The target is a bacterial thioredoxin-dependent peroxiredoxin.

Target sequence: MKALEEKLDLSFPVKAVVDGEKWEGPFAELIKRPTVVSVYMRNNTSSCDKQTVQMQTVAEELDKKGIGLIGLSKDTVGSHLKYAAKHGLSFPLVSDPDHLFAQATDSLVEKKMYGKTFLGPTRSAYLLRDDLSLAAAVEKVTSAAHGDELLSLVKEI

Starting minibinder sequence: KRSRLKQIARLLDEVDYQLDEMDQFMDFLEQQEEGGEEKEEMKRIARERLQELEELERELEEMMEEEMEEEARQ

In silico complex, binder last:
Amino acid sequence: MKALEEKLDLSFPVKAVVDGEKWEGPFAELIKRPTVVSVYMRNNTSSCDKQTVQMQTVAEELDKKGIGLIGLSKDTVGSHLKYAAKHGLSFPLVSDPDHLFAQATDSLVEKKMYGKTFLGPTRSAYLLRDDLSLAAAVEKVTSAAHGDELLSLVKEI
Amino acid sequence: KRSRLKQIARLLDEVDYQLDEMDQFMDFLEQQEEGGEEKEEMKRIARERLQELEELERELEEMMEEEMEEEARQ
Repeated sequence: MKALEEKLDLSFPVKAVVDGEKWEGPFAELIKRPTVVSVYMRNNTSSCDKQTVQMQTVAEELDKKGIGLIGLSKDTVGSHLKYAAKHGLSFPLVSDPDHLFAQATDSLVEKKMYGKTFLGPTRSAYLLRDDLSLAAAVEKVTSAAHGDELLSLVKEI
Repeated sequence: KRSRLKQIARLLDEVDYQLDEMDQFMDFLEQQEEGGEEKEEMKRIARERLQELEELERELEEMMEEEMEEEARQ
């Protein structure tokens, strides 16, 4: 993970769902205010659904504090459209199948299975300032407690 | 009883962590251009493990719900 207060290079292009519609552009354009980026593995799993629903329970409070909220996973934008509608999610959902956010934050973790070694993200959350500096992080999310994790995270600013 | 809920929660977190890793392993395998029969055999083994972990996750979630309901009755 990048050091706290370090500016991140978030200029990579992404597709997302923003306000219920498809969106495409540099990731950094989504960061217009201090923003929490919550990283989950994929739509429609028990643990990740708990995570995203927990994000929704605190979305209004974060908005009142001037803090943006973004969900990010490997899923396609088409999947994100259906997923947001299914769970009533109001925050943007970013499609990141190549884990570019984890690369930009230096948060890929080495994993080993059946004699193979590979890199992948973990369920985590990052508080970014509007200048793209990293203010704080939750390095390992507990899905059922994620709302409280985010409320605690944003106290760092 | 708090120890018991804490124990179940810890096991559930571990199972969910393993589910995440297995899902990423499947993605890794799909991204490999080669592999043939070995790749398909690994995918089959991984799918079987995923199913086992999902069943274990379900069982742990049921145990946690039962423990929470028992606590609420007191």

All structures and effects on binding described here are computed estimates, and none has been tested experimentally.

Our first mutant changes D to Y at position 27, in the binder's first helix, where the aspartate forms a salt bridge with the target's K74. This is predicted to weaken binding. The tyrosine only grazes the target's P97 and D98, which probably does little to replace the lost charge pair.

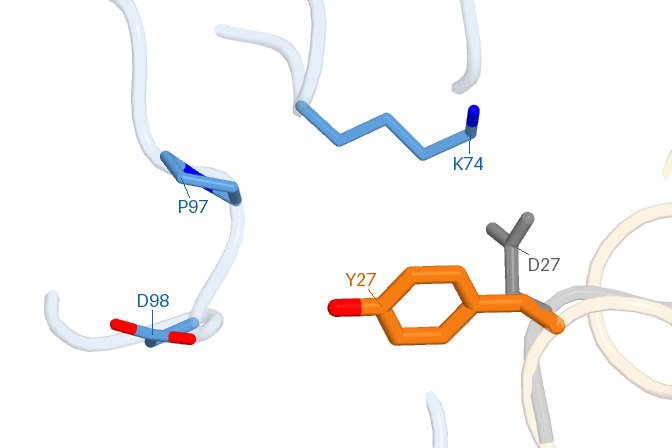
D to Y at position 27 with target residues K74, P97 and D98; in the close-ups, the old side chain is gray, the new one orange and the target's residues blue. Here and below, any dashes link polar atoms that lie close in one sampled model; the discussion ignores those that don't recur across predictions.

Now take the same partner of the target's K74 and change D to G at position 27. Predicted binding is weaker. Glycine makes no lasting contact with the target. Since a large neutral residue and a tiny one both fall short, the negative charge is probably what matters. The starting design remains the current lead.

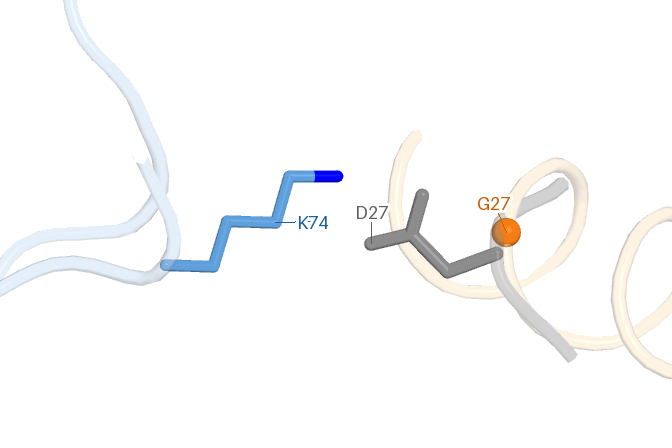
D to G at position 27, with the target's K74.

Next come F to I at position 25 and F to V at position 28. Both phenylalanines lie against the target's K116 and F118, and F25 also reaches M113 and Y114. The predicted effect is strongly negative. No reliable bound arrangement emerges, so we cannot read off new contacts. Smaller, branched side chains may fail to cover this surface, though we cannot divide the blame between them.

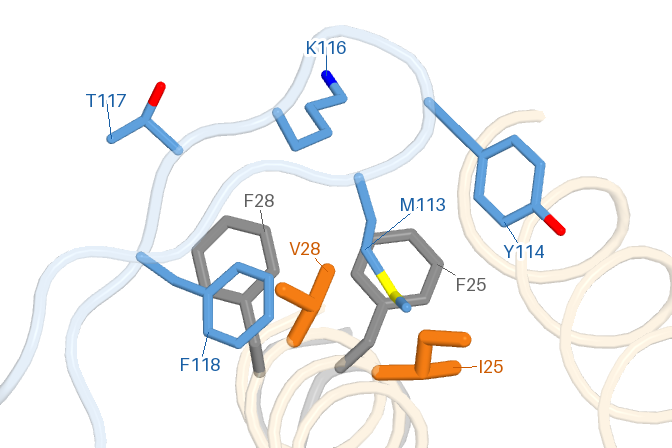
F to I at position 25 and F to V at position 28, laid onto the earlier pose, with the target's M113, Y114, K116, T117 and F118.

Consider Q to F at position 24, also in the first helix. The glutamine rests against the target's K111 and G120, and hydrogen bonds to K111 and the backbone of P121. This mutant is expected to be a much weaker binder. The ring settles against the target's M41 and P121 but cannot make those hydrogen bonds, and it may be too bulky for the site.

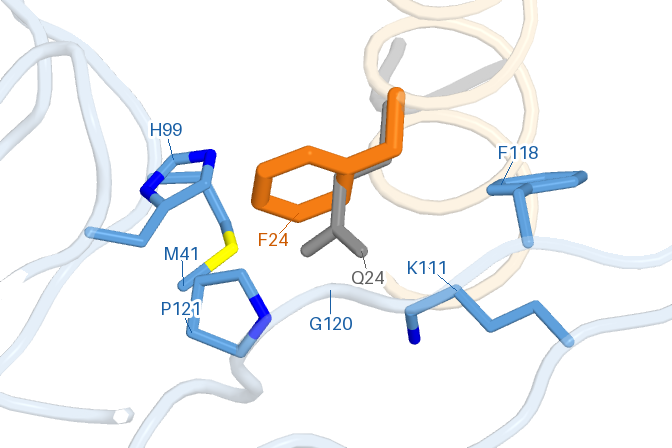
Q to F at position 24, with the target's M41, H99, K111, F118, G120 and P121.

We turn to L to F at position 12 and E to L at position 38, one in each helix. The original residues just brush the target's K50 and K116, respectively. Together, the substitutions are predicted to weaken binding. F12 now leans on K50, while L38 has no consistent partner. Elsewhere, the binder's E57 gains packing on the target's S46, and its D27 loses packing on K74. These contacts offer no clear explanation.

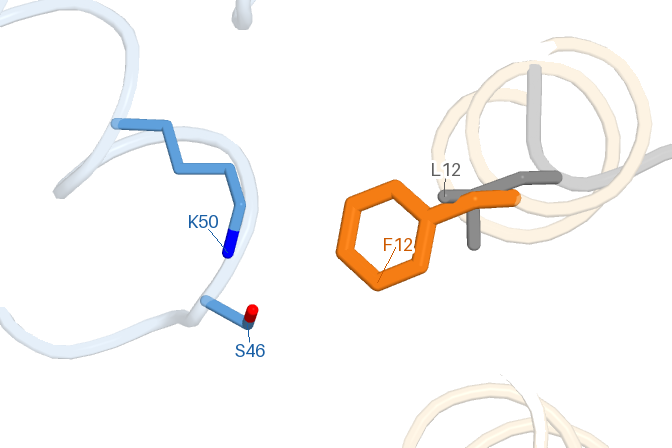
L to F at position 12, with the target's S46 and K50.

Here we pair D to N at position 20 with E to Y at position 61. D20 touches the target's M41 and forms a salt bridge with R123; E61, in the second helix, hydrogen bonds to the target's S46 and pairs with K50. The predicted effect is negative. N20 still touches M41, and Y61 packs against K50 and hydrogen bonds to it. Both salt bridges are gone, however, and either loss could account for the result.

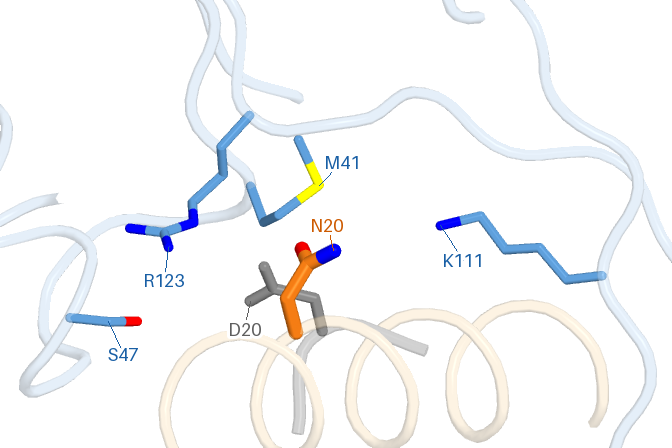
D to N at position 20, with the target's M41, S47, K111 and R123.

The next mutant has D to I at position 16 and F to R at position 25. D16 sits against the target's S47, and F25 covers its M113, Y114, K116 and F118. Predicted binding is far weaker, and the placement of the binder becomes uncertain. A positive charge may be unwelcome on a greasy patch flanked by lysine, but isoleucine beside the polar S47 could also contribute.

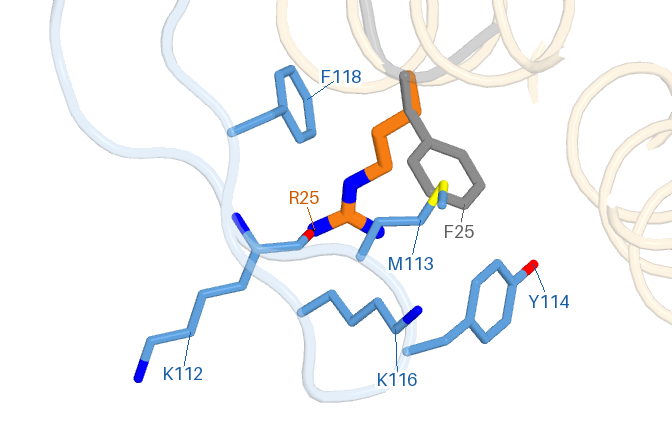
F to R at position 25, with the target's K112, M113, Y114, K116 and F118.

Let's look at Q to S at position 24, replacing the glutamine that hydrogen bonds to the target's K111 and the P121 backbone. This substitution is predicted to strengthen binding. Serine keeps the hydrogen bond and packing with K111, gives up G120 and P121, and now touches the target's F118. Taken with the phenylalanine result, this suggests a site suited to a small polar side chain. The mutant becomes the current lead, and we carry S24 forward.

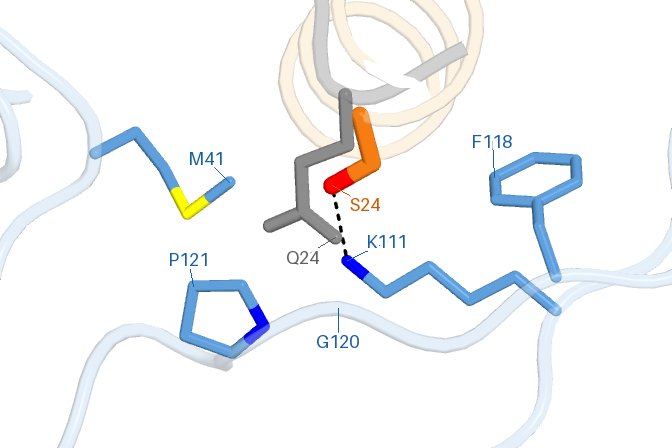
Q to S at position 24, with the target's M41, K111, F118, G120 and P121.

On that background, we try D to S at position 23 and R to L at position 49. D23 forms salt bridges with the target's R42 and K74, while R49, in the second helix, skims its Y114. We expect a much weaker binder from this pair. S23 manages a hydrogen bond to K74, and L49 packs against Y114. The binder's D16, E54 and E57 gain polar contacts with the target's S47, R42 and S46, respectively, but its E61 loses the salt bridge to K50. The lost charge pairs may outweigh the gains.

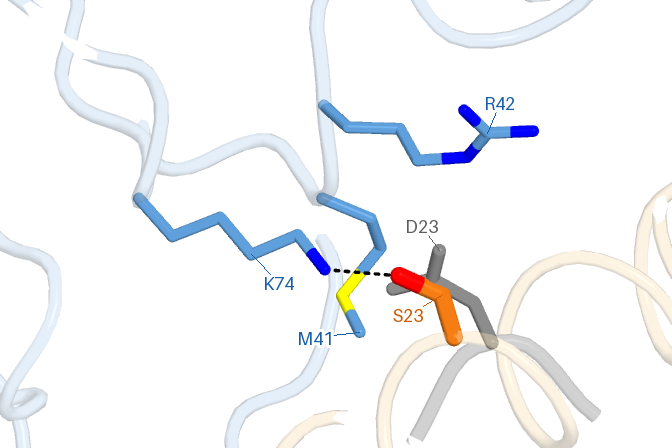
D to S at position 23, with the target's M41, R42 and K74.

Now we combine E to Q at position 21 with F to Y at position 25. In the current lead, E21 forms a salt bridge with the target's K111, and F25 lies across the patch from M113 to F118. The predicted effect is negative. Q21 still touches K111 without the charge pairing. Y25 keeps the target's M113, Y114 and F118 but loses K116, and the binder's E57 picks up packing on S46. Either the missing charge or the added hydroxyl could be responsible.

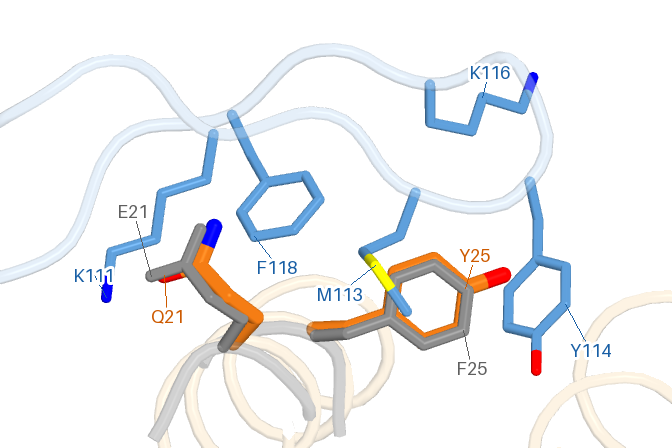
F to Y at position 25 and E to Q at position 21, with the target's K111, M113, Y114, K116 and F118.

Take D to A at position 20 together with F to R at position 28. D20 contacts the target's M41 and pairs with R123, and F28 rests on its K116 and F118. These changes are predicted to weaken binding greatly. The modeled complex is too uncertain to assign contacts. Removing an acid beside the target's arginine and adding a positive charge beside its lysine are both plausible causes.

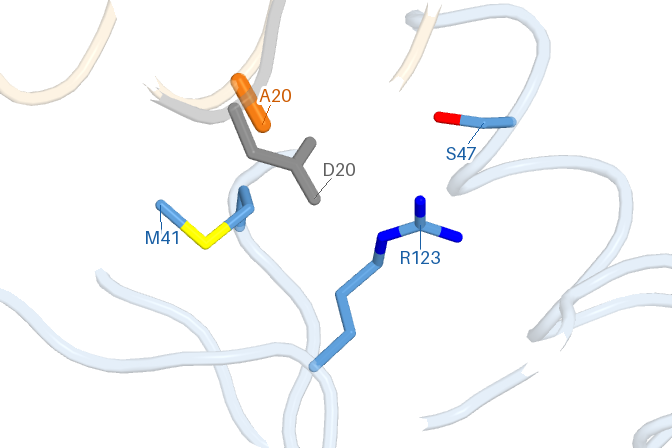
D to A at position 20, laid onto the earlier pose, with the target's M41, S47 and R123.

We move to M to A at position 22, where the first helix's methionine packs against the target's M113 and Y114. Predicted binding is weaker. Alanine touches only M113, presumably because it lacks the reach. The binder's D23 gains packing on the target's R42, while S24 loses its contact with F118.

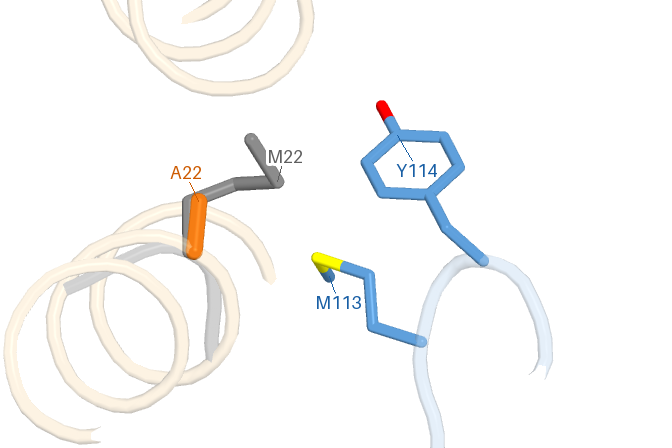
M to A at position 22, with the target's M113 and Y114.

What about M to W at position 22, against those same target residues, M113 and Y114? This mutant is expected to be a weaker binder. Tryptophan also touches only M113, so size alone does not secure the Y114 contact. Methionine's slender, flexible shape may be what fits.

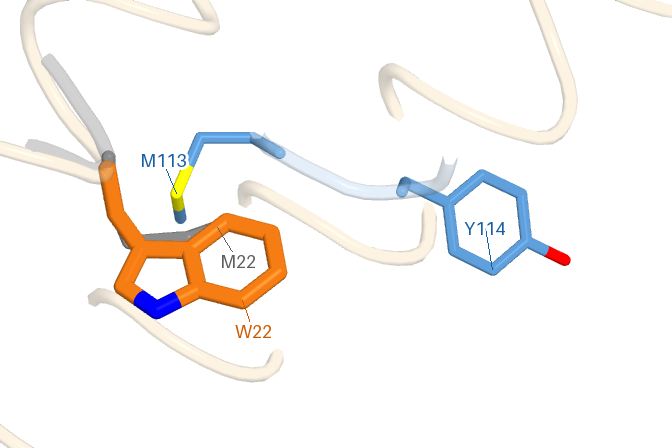
M to W at position 22, with the target's M113 and Y114.

Next we have M to L at position 22 and D to Q at position 23. The methionine meets the target's M113 and Y114, and the aspartate pairs with its R42 and K74. The predicted effect is strongly negative. Leucine retains only M113, as alanine and tryptophan did, and glutamine lies against R42 with neither salt bridge. Both mutants that neutralize position 23 fare very poorly, which points to its charge, although each carries another substitution.

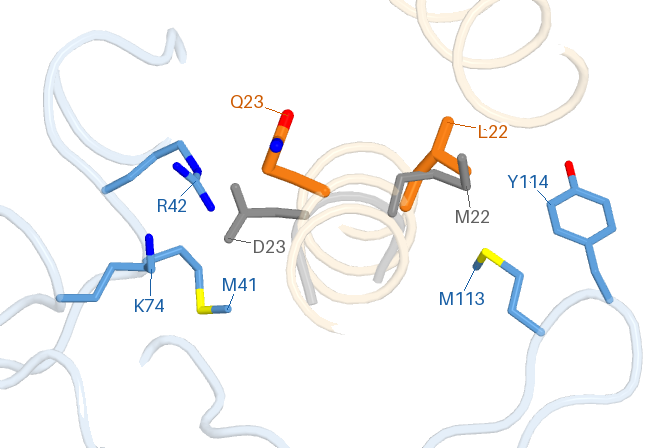
D to Q at position 23 and M to L at position 22, with the target's M41, R42, K74, M113 and Y114.

Here is E to Q at position 21 alongside F to T at position 28. E21 pairs with the target's K111, and F28 covers its K116 and F118. Predicted binding is much weaker, with no dependable placement on the target. The earlier Q21 mutant still had a defined interface, whereas every mutant replacing F28 lacks one. That makes the missing ring the likelier cause, though it is never changed alone.

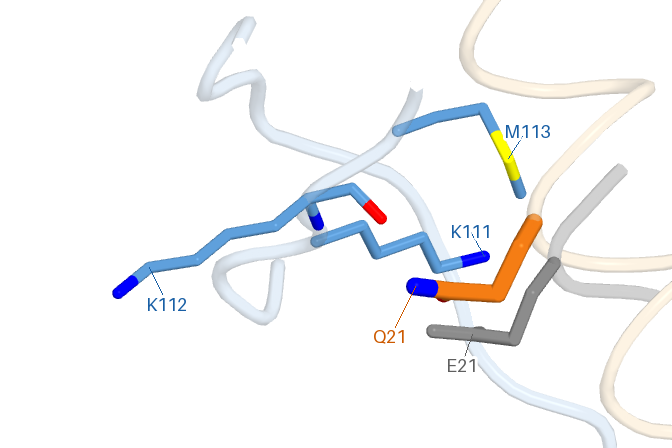
E to Q at position 21, with the target's K111, K112 and M113.

Consider F to G at position 25 with M to L at position 42. F25 spans the target's M113, Y114, K116 and F118, and M42 reaches K116 from the second helix. This pair is predicted to weaken binding sharply. L42 keeps its contact, but G25 hardly reaches M113 and F118. The binder's L29 and A46 now pack on the target's M113, and D23 on R42, while E21 loses its salt bridge to K111. The new packing probably cannot make up for the ring, and glycine may also destabilize the helix.

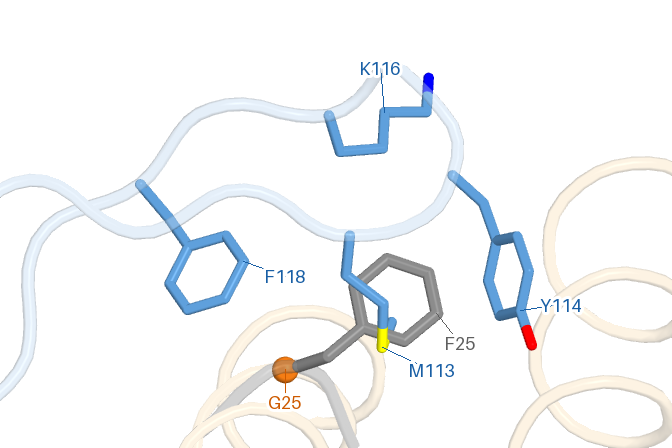
F to G at position 25, with the target's M113, Y114, K116 and F118.

Now we change D to N at position 13, in the first helix, and E to W at position 57, in the second. D13 only grazes the target's T142, and E57 only grazes its S46 and S47. This mutant is expected to be a much stronger binder. N13 packs against the target's K140 and T142, hydrogen bonding to T142 and to the backbone of K140 and V141. W57 lies across the target's helical S46, S47 and K50 and hydrogen bonds to S143. The binder's D16 trades packing on S47 for hydrogen bonds to S47 and the S143 backbone, plus packing on R123, while E61 loses its hydrogen bond to S46.

Unlike aspartate, asparagine can donate hydrogen bonds to an exposed loop backbone, and tryptophan offers a broad face with a donor of its own. Either or both may explain the gain. This mutant becomes the current lead.

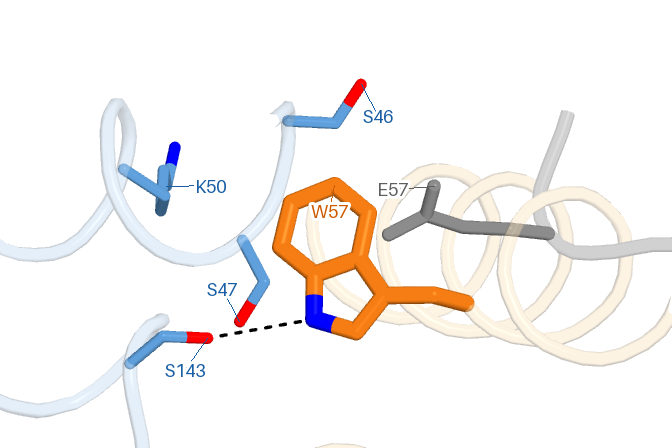
E to W at position 57, with the target's S46, S47, K50 and S143.

That is our best design overall, carrying D to N at position 13, Q to S at position 24 and E to W at position 57. Its interface is modeled with confidence, and its predicted binding is far stronger than that of the starting design.

Final sequence: KRSRLKQIARLLNEVDYQLDEMDSFMDFLEQQEEGGEEKEEMKRIARERLQELEELWRELEEMMEEEMEEEARQ

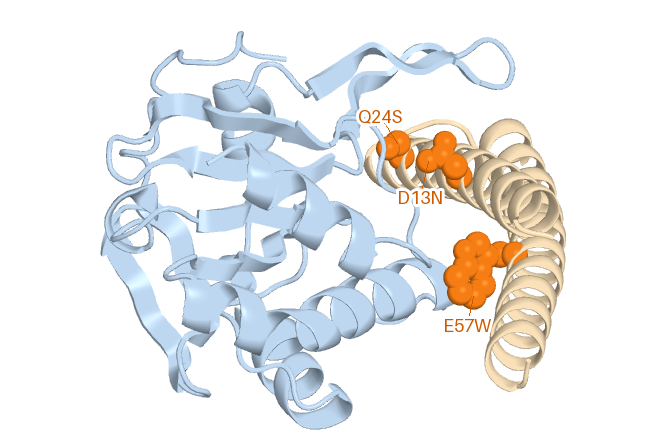
The whole final complex, with the target in pale blue, the binder in pale orange and the side chains that differ from the start as orange spheres.

So what does this target want? The predictions favor phenylalanines at binder positions 25 and 28, over the target's patch of M113, Y114, K116 and F118. Methionine is preferred at binder position 22, although it touches only M113 in the final model, so contact with Y114 may not be the whole reason. They also favor acids at binder positions 20, 21, 23, 27 and 61, facing the target's R123, K111, R42, K74 and K50. The evidence is most direct at position 27, since the other acids change only in paired substitutions.

At binder position 24, the predictions favor a small hydrogen-bonding residue beside the target's K111. They favor N13 and W57 as a pair, engaging the target's K140 to S143 loop and the helix bearing S46, S47 and K50, with the binder's D16 adding hydrogen bonds nearby. They argue against neutralizing the acids that form salt bridges, putting a bulky ring at position 24, or replacing either phenylalanine with something small or positively charged.